# Antibody Fv designs against an Actinomycetota PASTA domain-containing protein

Target sequence: MANTRVHRLISDGPPIRTWVMPDLGGLGRQRAESWVEDSGFRVTVRQVRITGRPAGTVVGQLPLAGYPIRSNDIVELTVAR

Starting Fv, numbered sequentially along each chain: VH: EVQLEQSGAELMKPGASVKISCKATGYTSSSNYIEWIKQRPGHSLEWIGEIDIEEGWTYYNEKVKGKVTFTADASSNTAYMQLSSLTSEDSAVYYCARNEVGGYYWGQGTTLTVSS VL: DIELTQSPATLSVTPGDSVSLSCRASQSVSSFLHWYQQKSHESPRLLIKYASLLISGIPSRFSGSGSGTDFTLSINSVETEDFGVYFCQQVLSNPLTFGGGTKLDIK

Co-folded model of the target and the binder:
């Protein structure tokens, strides 16, 4: 008689990867986007006008640095214009 | 496929200026940066800087400030690097390069020879 | 500037040998490190992105590992086409920088 239930994900295909979200702040847009997409995540970018930040650099991200992220998650980058 | 075609070899005298071109075709990125890299014979690669062809934003390695100027023509998808006040230390192969998803593509190189 | 130190400077091997090439950064670059191969009179060819991501079309005998400051490019069972110079590049912080290279000579 089974007394314990284990909830687990088992797959025959490619394993689901989990990363800790790095801090992308200060990277140029093209390098941040490249990292996101090369790592298997999807990316969206929005631009904002922010005084005192170099144009074309990442000034915000979701998920925040240190949070887990999984394959097929969407990363949102905010880039100074 | 991203392809980068550079202008041909240059033979120059000290004190002159030269402009090297890099035309990009086949890219798929939402941003359009071209990077420039110098390689002297027997030396490693030196990153010179980058330009966003569309927005015109530039970054220069501090070591080349005053030597190098980047420009671009967005309508022809072409980046340019001008080197001024040439010396023998500027003799090198100059590459343009472009980071893309799943790749990092380099032009064929432009050989610059500065001799008196 | 983040300095990358590659060792050894030259490595001579017989085809079939397995080798490891080292790249050490002067400060952490996280996983933002790429590996290239450059053959004589050719442009560099990207092998590995972000320390360990093998690029499509690169033989599976190549692999990369490491994070932070210590990185390794491994070649399992070297083939004659593998001779050339191998460079690492950090892509975390401007100015981007390259290592001095490791020359792989085939005996």
């Amino acid at each position: 008689m089974a007394n314990t239930r284990v909830h687990r994900l088992i797959s025959d295909g490619p394993p689901i990867r989990t990363w800790v979200m790095p801090d992308l702040g200060g990277l140029g847009r093209q390098r941040a986007e490249s990292w996101v997409e090369d790592s298997g995540f999807r990316v969206t970018v929005r631009q904002v006008r922010i005084t005192g930040r170099p144009a074309g650099t990442v000034v915000g991200q979701l998920p925040l640095a240190g949070y887990p992220i999984r394959s097929n998650d969407i990363v949102e980058l905010t880039v100074a214009r | 496929e991203v392809q980068l075609e550079q202008s041909g070899a240059e033979l120059m005298k000290p004190g002159a200026s030269v402009k090297i071109s890099c035309k990009a075709t086949g890219y798929t990125s939402s941003s359009n940066y071209i990077e420039w890299i110098k390689q002297r014979p027997g030396h490693s690669l030196e990153w010179i800087g980058e330009i966003d062809i569309e927005e015109g934003w530039t970054y220069y390695n501090e070591k080349v400030k005053g030597k190098v100027t980047f420009t671009a023509d967005a309508s022809s998808n072409t980046a340019y690097m001008q080197l001024s006040s040439l010396t023998s230390e500027d003799s090198a192969v100059y590459y343009c390069a472009r980071n893309e998803v799943g790749g990092y593509y380099w032009g064929q190189g432009t050989t610059l020879t500065v001799s008196s | 500037d983040i300095e990358l130190t590659q060792s050894p400077a030259t490595l001579s091997v017989t085809p079939g040998d397995s080798v490891s090439l080292s790249c050490r950064a002067s400060q952490s670059v996280s996983s933002f490190l790429h590996w290239y191969q450059q053959k004589s009179h050719e442009s560099p060819r990207l092998l590995i992105k972000y320390a360990s991501l093998l690029i499509s079309g690169i033989p599976s005998r190549f692999s990369g590992s490491g994070s932070g400051t210590d990185f390794t490019l491994s070649i399992n069972s070297v083939e004659t086409e593998d001779f050339g110079v191998y460079f690492c590049q950090q892509v975390l912080s401007n100015p981007l920088t390259f290592g001095g290279g490791t020359k792989l000579d085939i005996k």

All structures and binding outcomes here were computed, and none was tested experimentally.

## Heavy-chain S30K and light-chain L53M

Heavy-chain S30K with light-chain L53M improved predicted binding over the starting Fv, and this became the working design. In CDR-H1, S30 had hydrogen-bonded to target E33, whereas K30 formed a salt bridge with E37. In CDR-L2, M53 rested against target D38, which leucine had only grazed, and light-chain Y50 moved a hydrogen bond from S34 to D38. Both longer side chains plausibly reached this acidic helix better, but neither was tested alone.

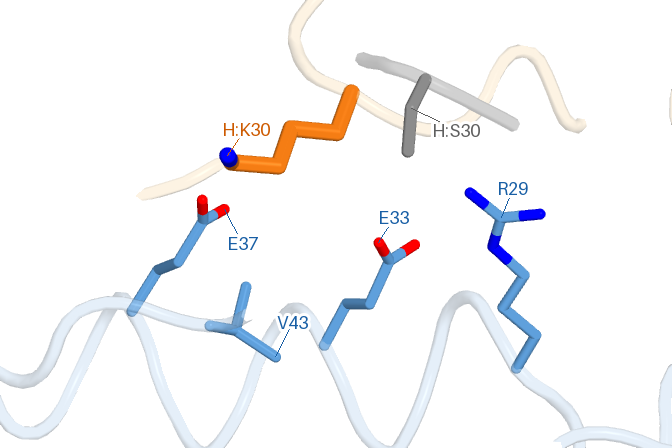
Heavy-chain S30K near target E33, E37 and V43, with the old side chain gray, the new one orange and target residues blue. In every panel, a dashed line is a polar contact in that particular model; the description keeps to bonds found in a majority of the models.

## Heavy-chain Y33R and light-chain Y50E

Heavy-chain Y33R and light-chain Y50E together were predicted to impair binding severely. Y33 had lain against target Q30, while Y50 had contacted and hydrogen-bonded to W35 and D38. The variant could not be placed reliably. Possibly the new charges were repelled, arginine by target R31 and glutamate by D38.

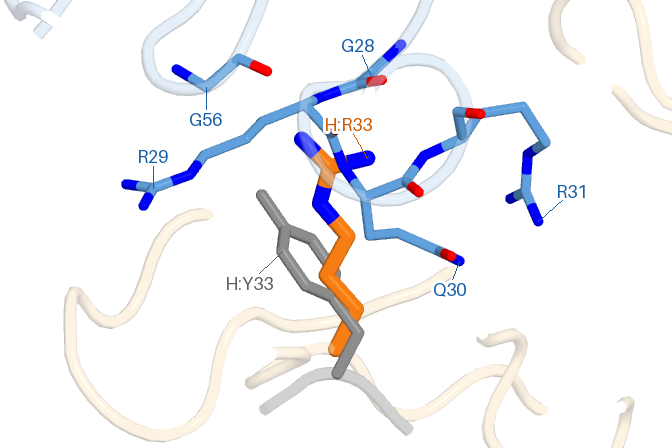
Heavy-chain Y33R, overlaid on the earlier pose, near target R29, Q30 and R31.

## Light-chain L92R

Light-chain L92R, in CDR-L3, was predicted to boost binding and joined the working design. Leucine had only brushed target L27. Arginine formed a salt bridge with D23 and hydrogen bonds to the D23 and G25 backbones, suggesting that this loop's exposed carbonyls suited a long hydrogen-bond donor.

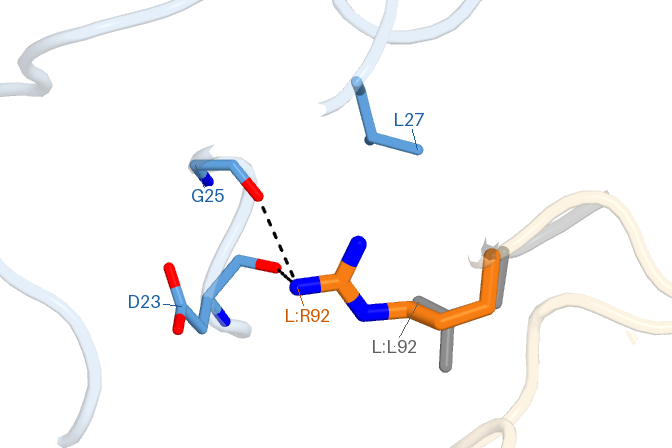
Light-chain L92R beside target D23, G25 and L27.

## Heavy-chain N99D

Predicted binding was unchanged by heavy-chain N99D, in CDR-H3, so N99 stayed. Asparagine had hydrogen-bonded to target Q30 and S34. The similarly sized aspartate kept both partners, reaching Q30 through a backbone bond. Additional backbone bonds involving heavy-chain Y33 and light-chain Y50 brought no evident benefit.

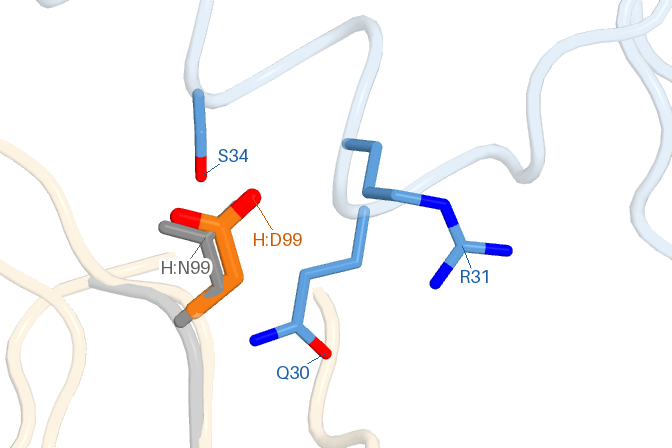
Heavy-chain N99D with target Q30, R31 and S34.

## Heavy-chain E35M

Heavy-chain E35M was expected to reduce affinity and was dropped. This CDR-H1 glutamate had hydrogen-bonded to target Q30 and formed a salt bridge with R31, while methionine made no lasting contact. Losing the charge pair probably outweighed a new bond from heavy-chain Y59 to the target A55 backbone.

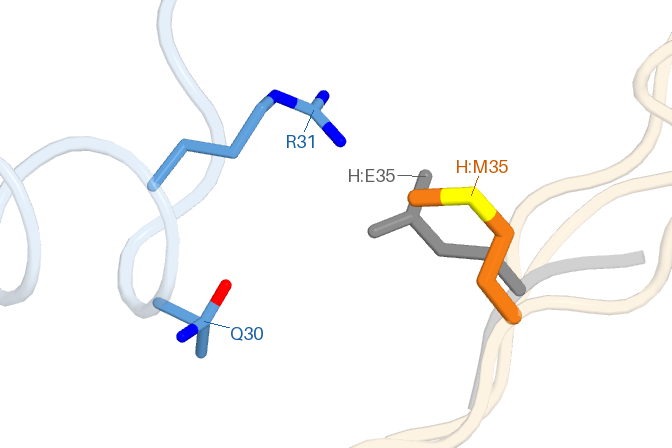
Heavy-chain E35M facing target Q30 and R31.

## Heavy-chain S31N and light-chain F32M

With heavy-chain S31N and light-chain F32M, predicted binding was reduced. S31 had contacted target Q30 and hydrogen-bonded to E33, but asparagine merely skimmed Q30. In CDR-L1, F32 had covered a hydrophobic patch of target P22, L24, L27 and W35, of which methionine reached only the last two. Either loss could have been responsible, and neither change was kept.

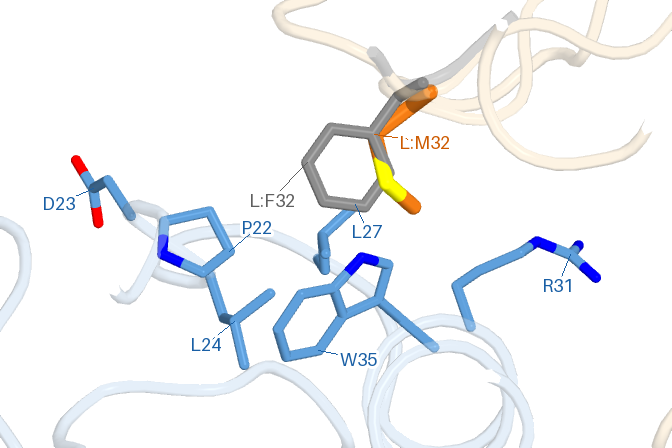
Light-chain F32M against target P22, L24, L27 and W35.

## Heavy-chain G102K

Heavy-chain G102K left predicted binding unchanged and was not adopted. Both residues made a backbone hydrogen bond to target D38. Lysine formed no salt bridge despite the neighboring acid, so this CDR-H3 position appeared to work through its main chain.

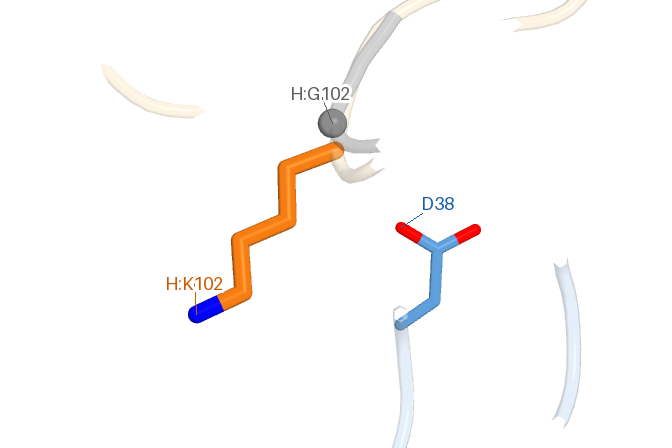
Heavy-chain G102K next to target D38.

## Heavy-chain W57L with light-chain F32M and K49F

Combining heavy-chain W57L with light-chain F32M and K49F was predicted to diminish binding sharply. In CDR-H2, W57 had spanned target Q47, A55, G56, V79 and R81. F32 had covered the hydrophobic patch, and framework K49 had bonded to target S34 and paired with D38. No trustworthy complex emerged, perhaps because two broad rings and a salt bridge were removed at once.

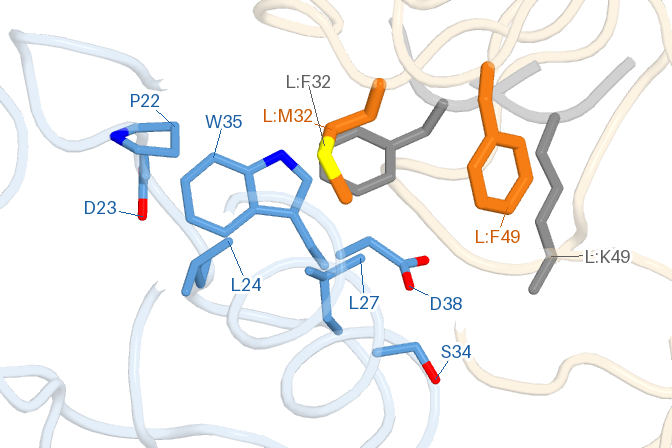
Light-chain F32M and K49F near target L27, S34, W35 and D38.

## Heavy-chain V101R with light-chain A51S and V91I

Heavy-chain V101R with light-chain A51S and V91I was expected to enhance affinity, and all three entered the working design. V101 had leaned on target E37 and D38; arginine kept the E37 contact and added a hydrogen bond to its backbone. The larger I91 settled against target R31, which valine had scarcely reached. Position 51 made no persistent contact either way. The individual contributions were unresolved.

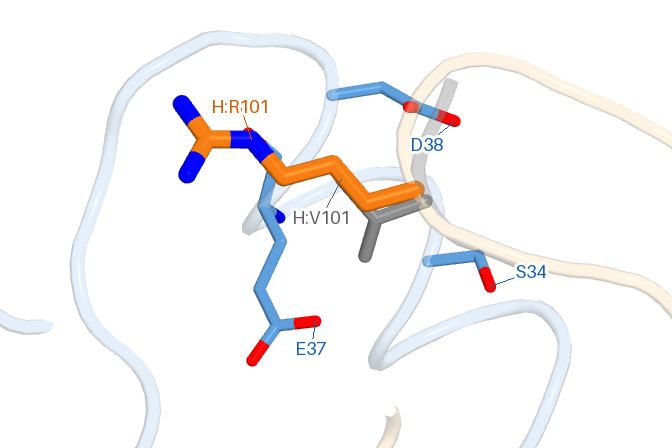
Heavy-chain V101R alongside target S34, E37 and D38.

## Heavy-chain R101Y with light-chain Y50K and R92K

Predicted binding was greatly reduced by heavy-chain R101Y with light-chain Y50K and R92K. R101 had engaged target E37, and Y50 had bonded to S34, W35 and D38. R92 by then touched target L27 and bonded to the G25 backbone, without its earlier salt bridge. The variant's placement was uncertain. Lysine could have complemented D38, but may have been a poor substitute for the ring against W35.

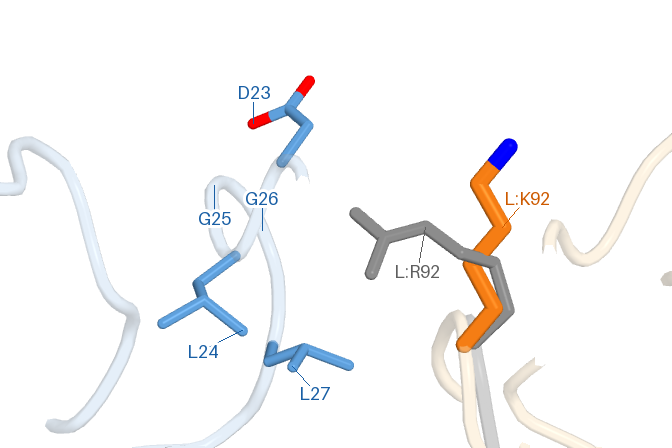
Light-chain R92K, overlaid on the earlier pose, near target D23, G25 and L27.

## Heavy-chain W57S

Heavy-chain W57S was predicted to impair binding, so tryptophan stayed. Serine held none of the contacts with target Q47, A55, G56, V79 and R81. Heavy-chain S31 and E35 also lost hydrogen bonds, suggesting that the large ring helped steady the wider interface.

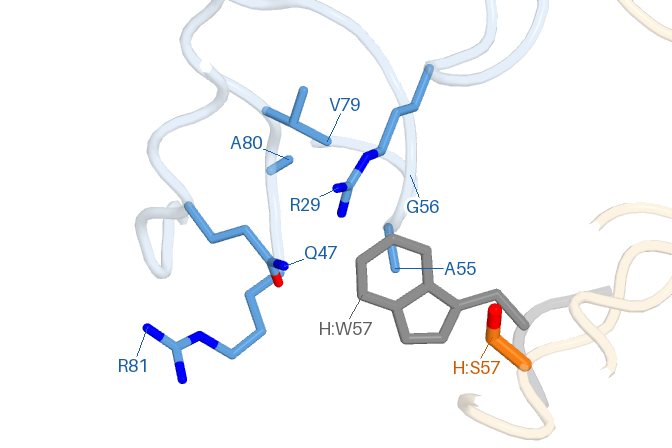
Heavy-chain W57S opposite target Q47, A55, G56, V79 and R81.

## Heavy-chain R101G

Heavy-chain R101G was expected to reduce affinity substantially and was discarded. Contact with target E37 vanished, as did hydrogen bonds from heavy-chain S31 to E33 and from heavy-chain E35 and E50 to Q30. Since valine had served here earlier, the likely problem was having no side chain, which may also have loosened CDR-H3.

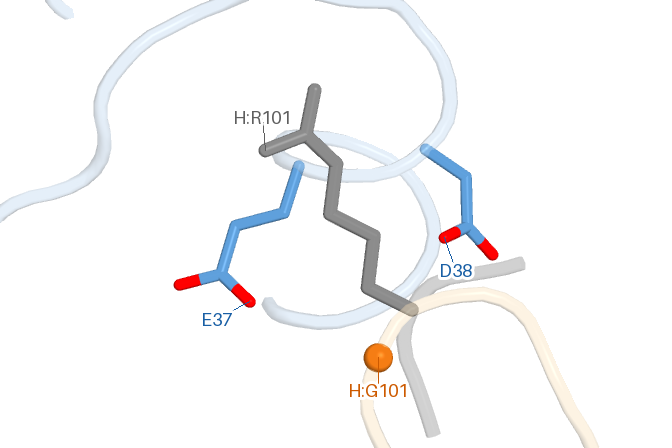
Heavy-chain R101G beside target E37 and D38.

## Heavy-chain N99D with light-chain I91V and R92I

Together, heavy-chain N99D and light-chain I91V and R92I were predicted to diminish binding greatly. D99 still bonded to target Q30 and S34. However, V91 only grazed R31, and I92 lost the G25 backbone bond and most contact with L27. Heavy-chain E35 and light-chain Y50 each lost a hydrogen bond too. Because N99D alone had been neutral, the CDR-L3 pair was the likelier cause.

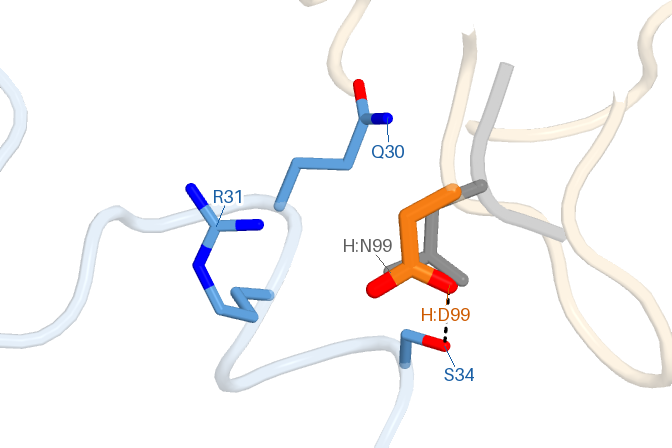
Heavy-chain N99D near target Q30, R31 and S34.

## Heavy-chain N99D, R101V and G102K

With heavy-chain N99D, R101V and G102K, predicted binding was essentially unchanged, and the working design stood. D99 bonded to target Q30 but not S34, and K102 kept the backbone bond to D38. V101 still rested on E37 without arginine's hydrogen bond, suggesting that filling this space mattered more than that bond.

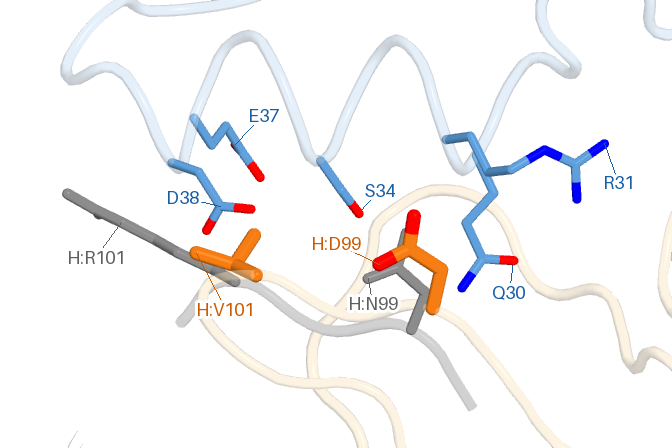
Heavy-chain N99D and R101V with target Q30, S34, E37 and D38.

## Heavy-chain N99L and R101N with light-chain L96W

Heavy-chain N99L and R101N with light-chain L96W were predicted to impair binding heavily. The original residues had engaged target Q30 and S34, E37, and R31, respectively. No dependable binding arrangement was found. Leucine's side chain could not replace asparagine's hydrogen bonds, and tryptophan may have crowded R31, though neither change was isolated.

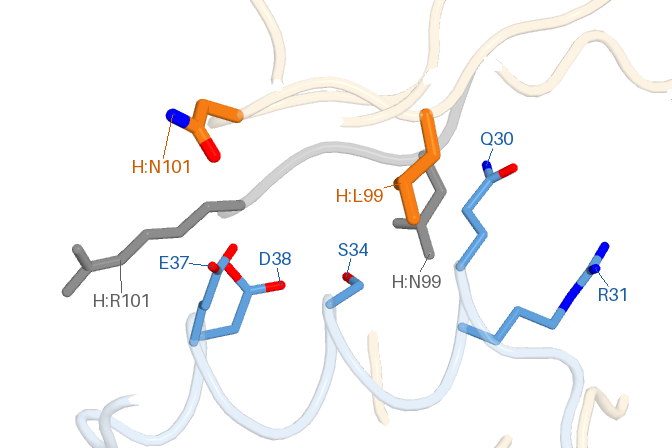
Heavy-chain N99L and R101N near target Q30, S34, E37 and D38.

## The resulting Fv

The best design carried heavy-chain S30K and V101R and light-chain A51S, L53M, V91I and L92R. Its predicted binding was greatly improved over the start, with a confidently modelled interface in which heavy-chain K30 bonded to the target V43 backbone rather than E37.

Final sequence: VH: EVQLEQSGAELMKPGASVKISCKATGYTSKSNYIEWIKQRPGHSLEWIGEIDIEEGWTYYNEKVKGKVTFTADASSNTAYMQLSSLTSEDSAVYYCARNERGGYYWGQGTTLTVSS VL: DIELTQSPATLSVTPGDSVSLSCRASQSVSSFLHWYQQKSHESPRLLIKYSSMLISGIPSRFSGSGSGTDFTLSINSVETEDFGVYFCQQIRSNPLTFGGGTKLDIK

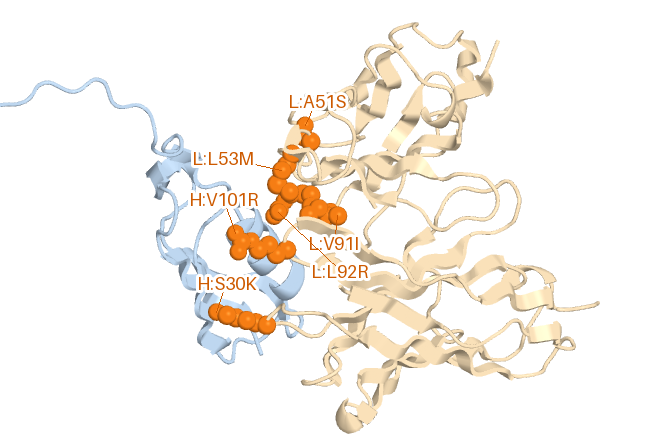
The final complex, with the target pale blue, the Fv pale orange and side chains differing from the start as orange spheres.

## What the target wants from a binder

Around target Q30 and R31, the predictions favored heavy-chain acids at 35 and 50, asparagine or aspartate at 99, and light-chain I91 and L96 against R31. Along target S34 to D38, they favored light-chain K49 and Y50, with arginine or valine at heavy-chain 101. Heavy-chain 102 accepted glycine or lysine. On the flanks, they favored heavy-chain W57 across target A55, G56 and R81, light-chain F32 on L27 and W35, and light-chain R92 donating to the G25 backbone.

The clearest things to avoid, by these predictions, were replacing heavy-chain E35 with methionine, shrinking W57 to serine and placing glycine at 101. Replacing heavy-chain Y33 or light-chain F32 or Y50 also looked unfavorable, although that evidence came only from combined changes.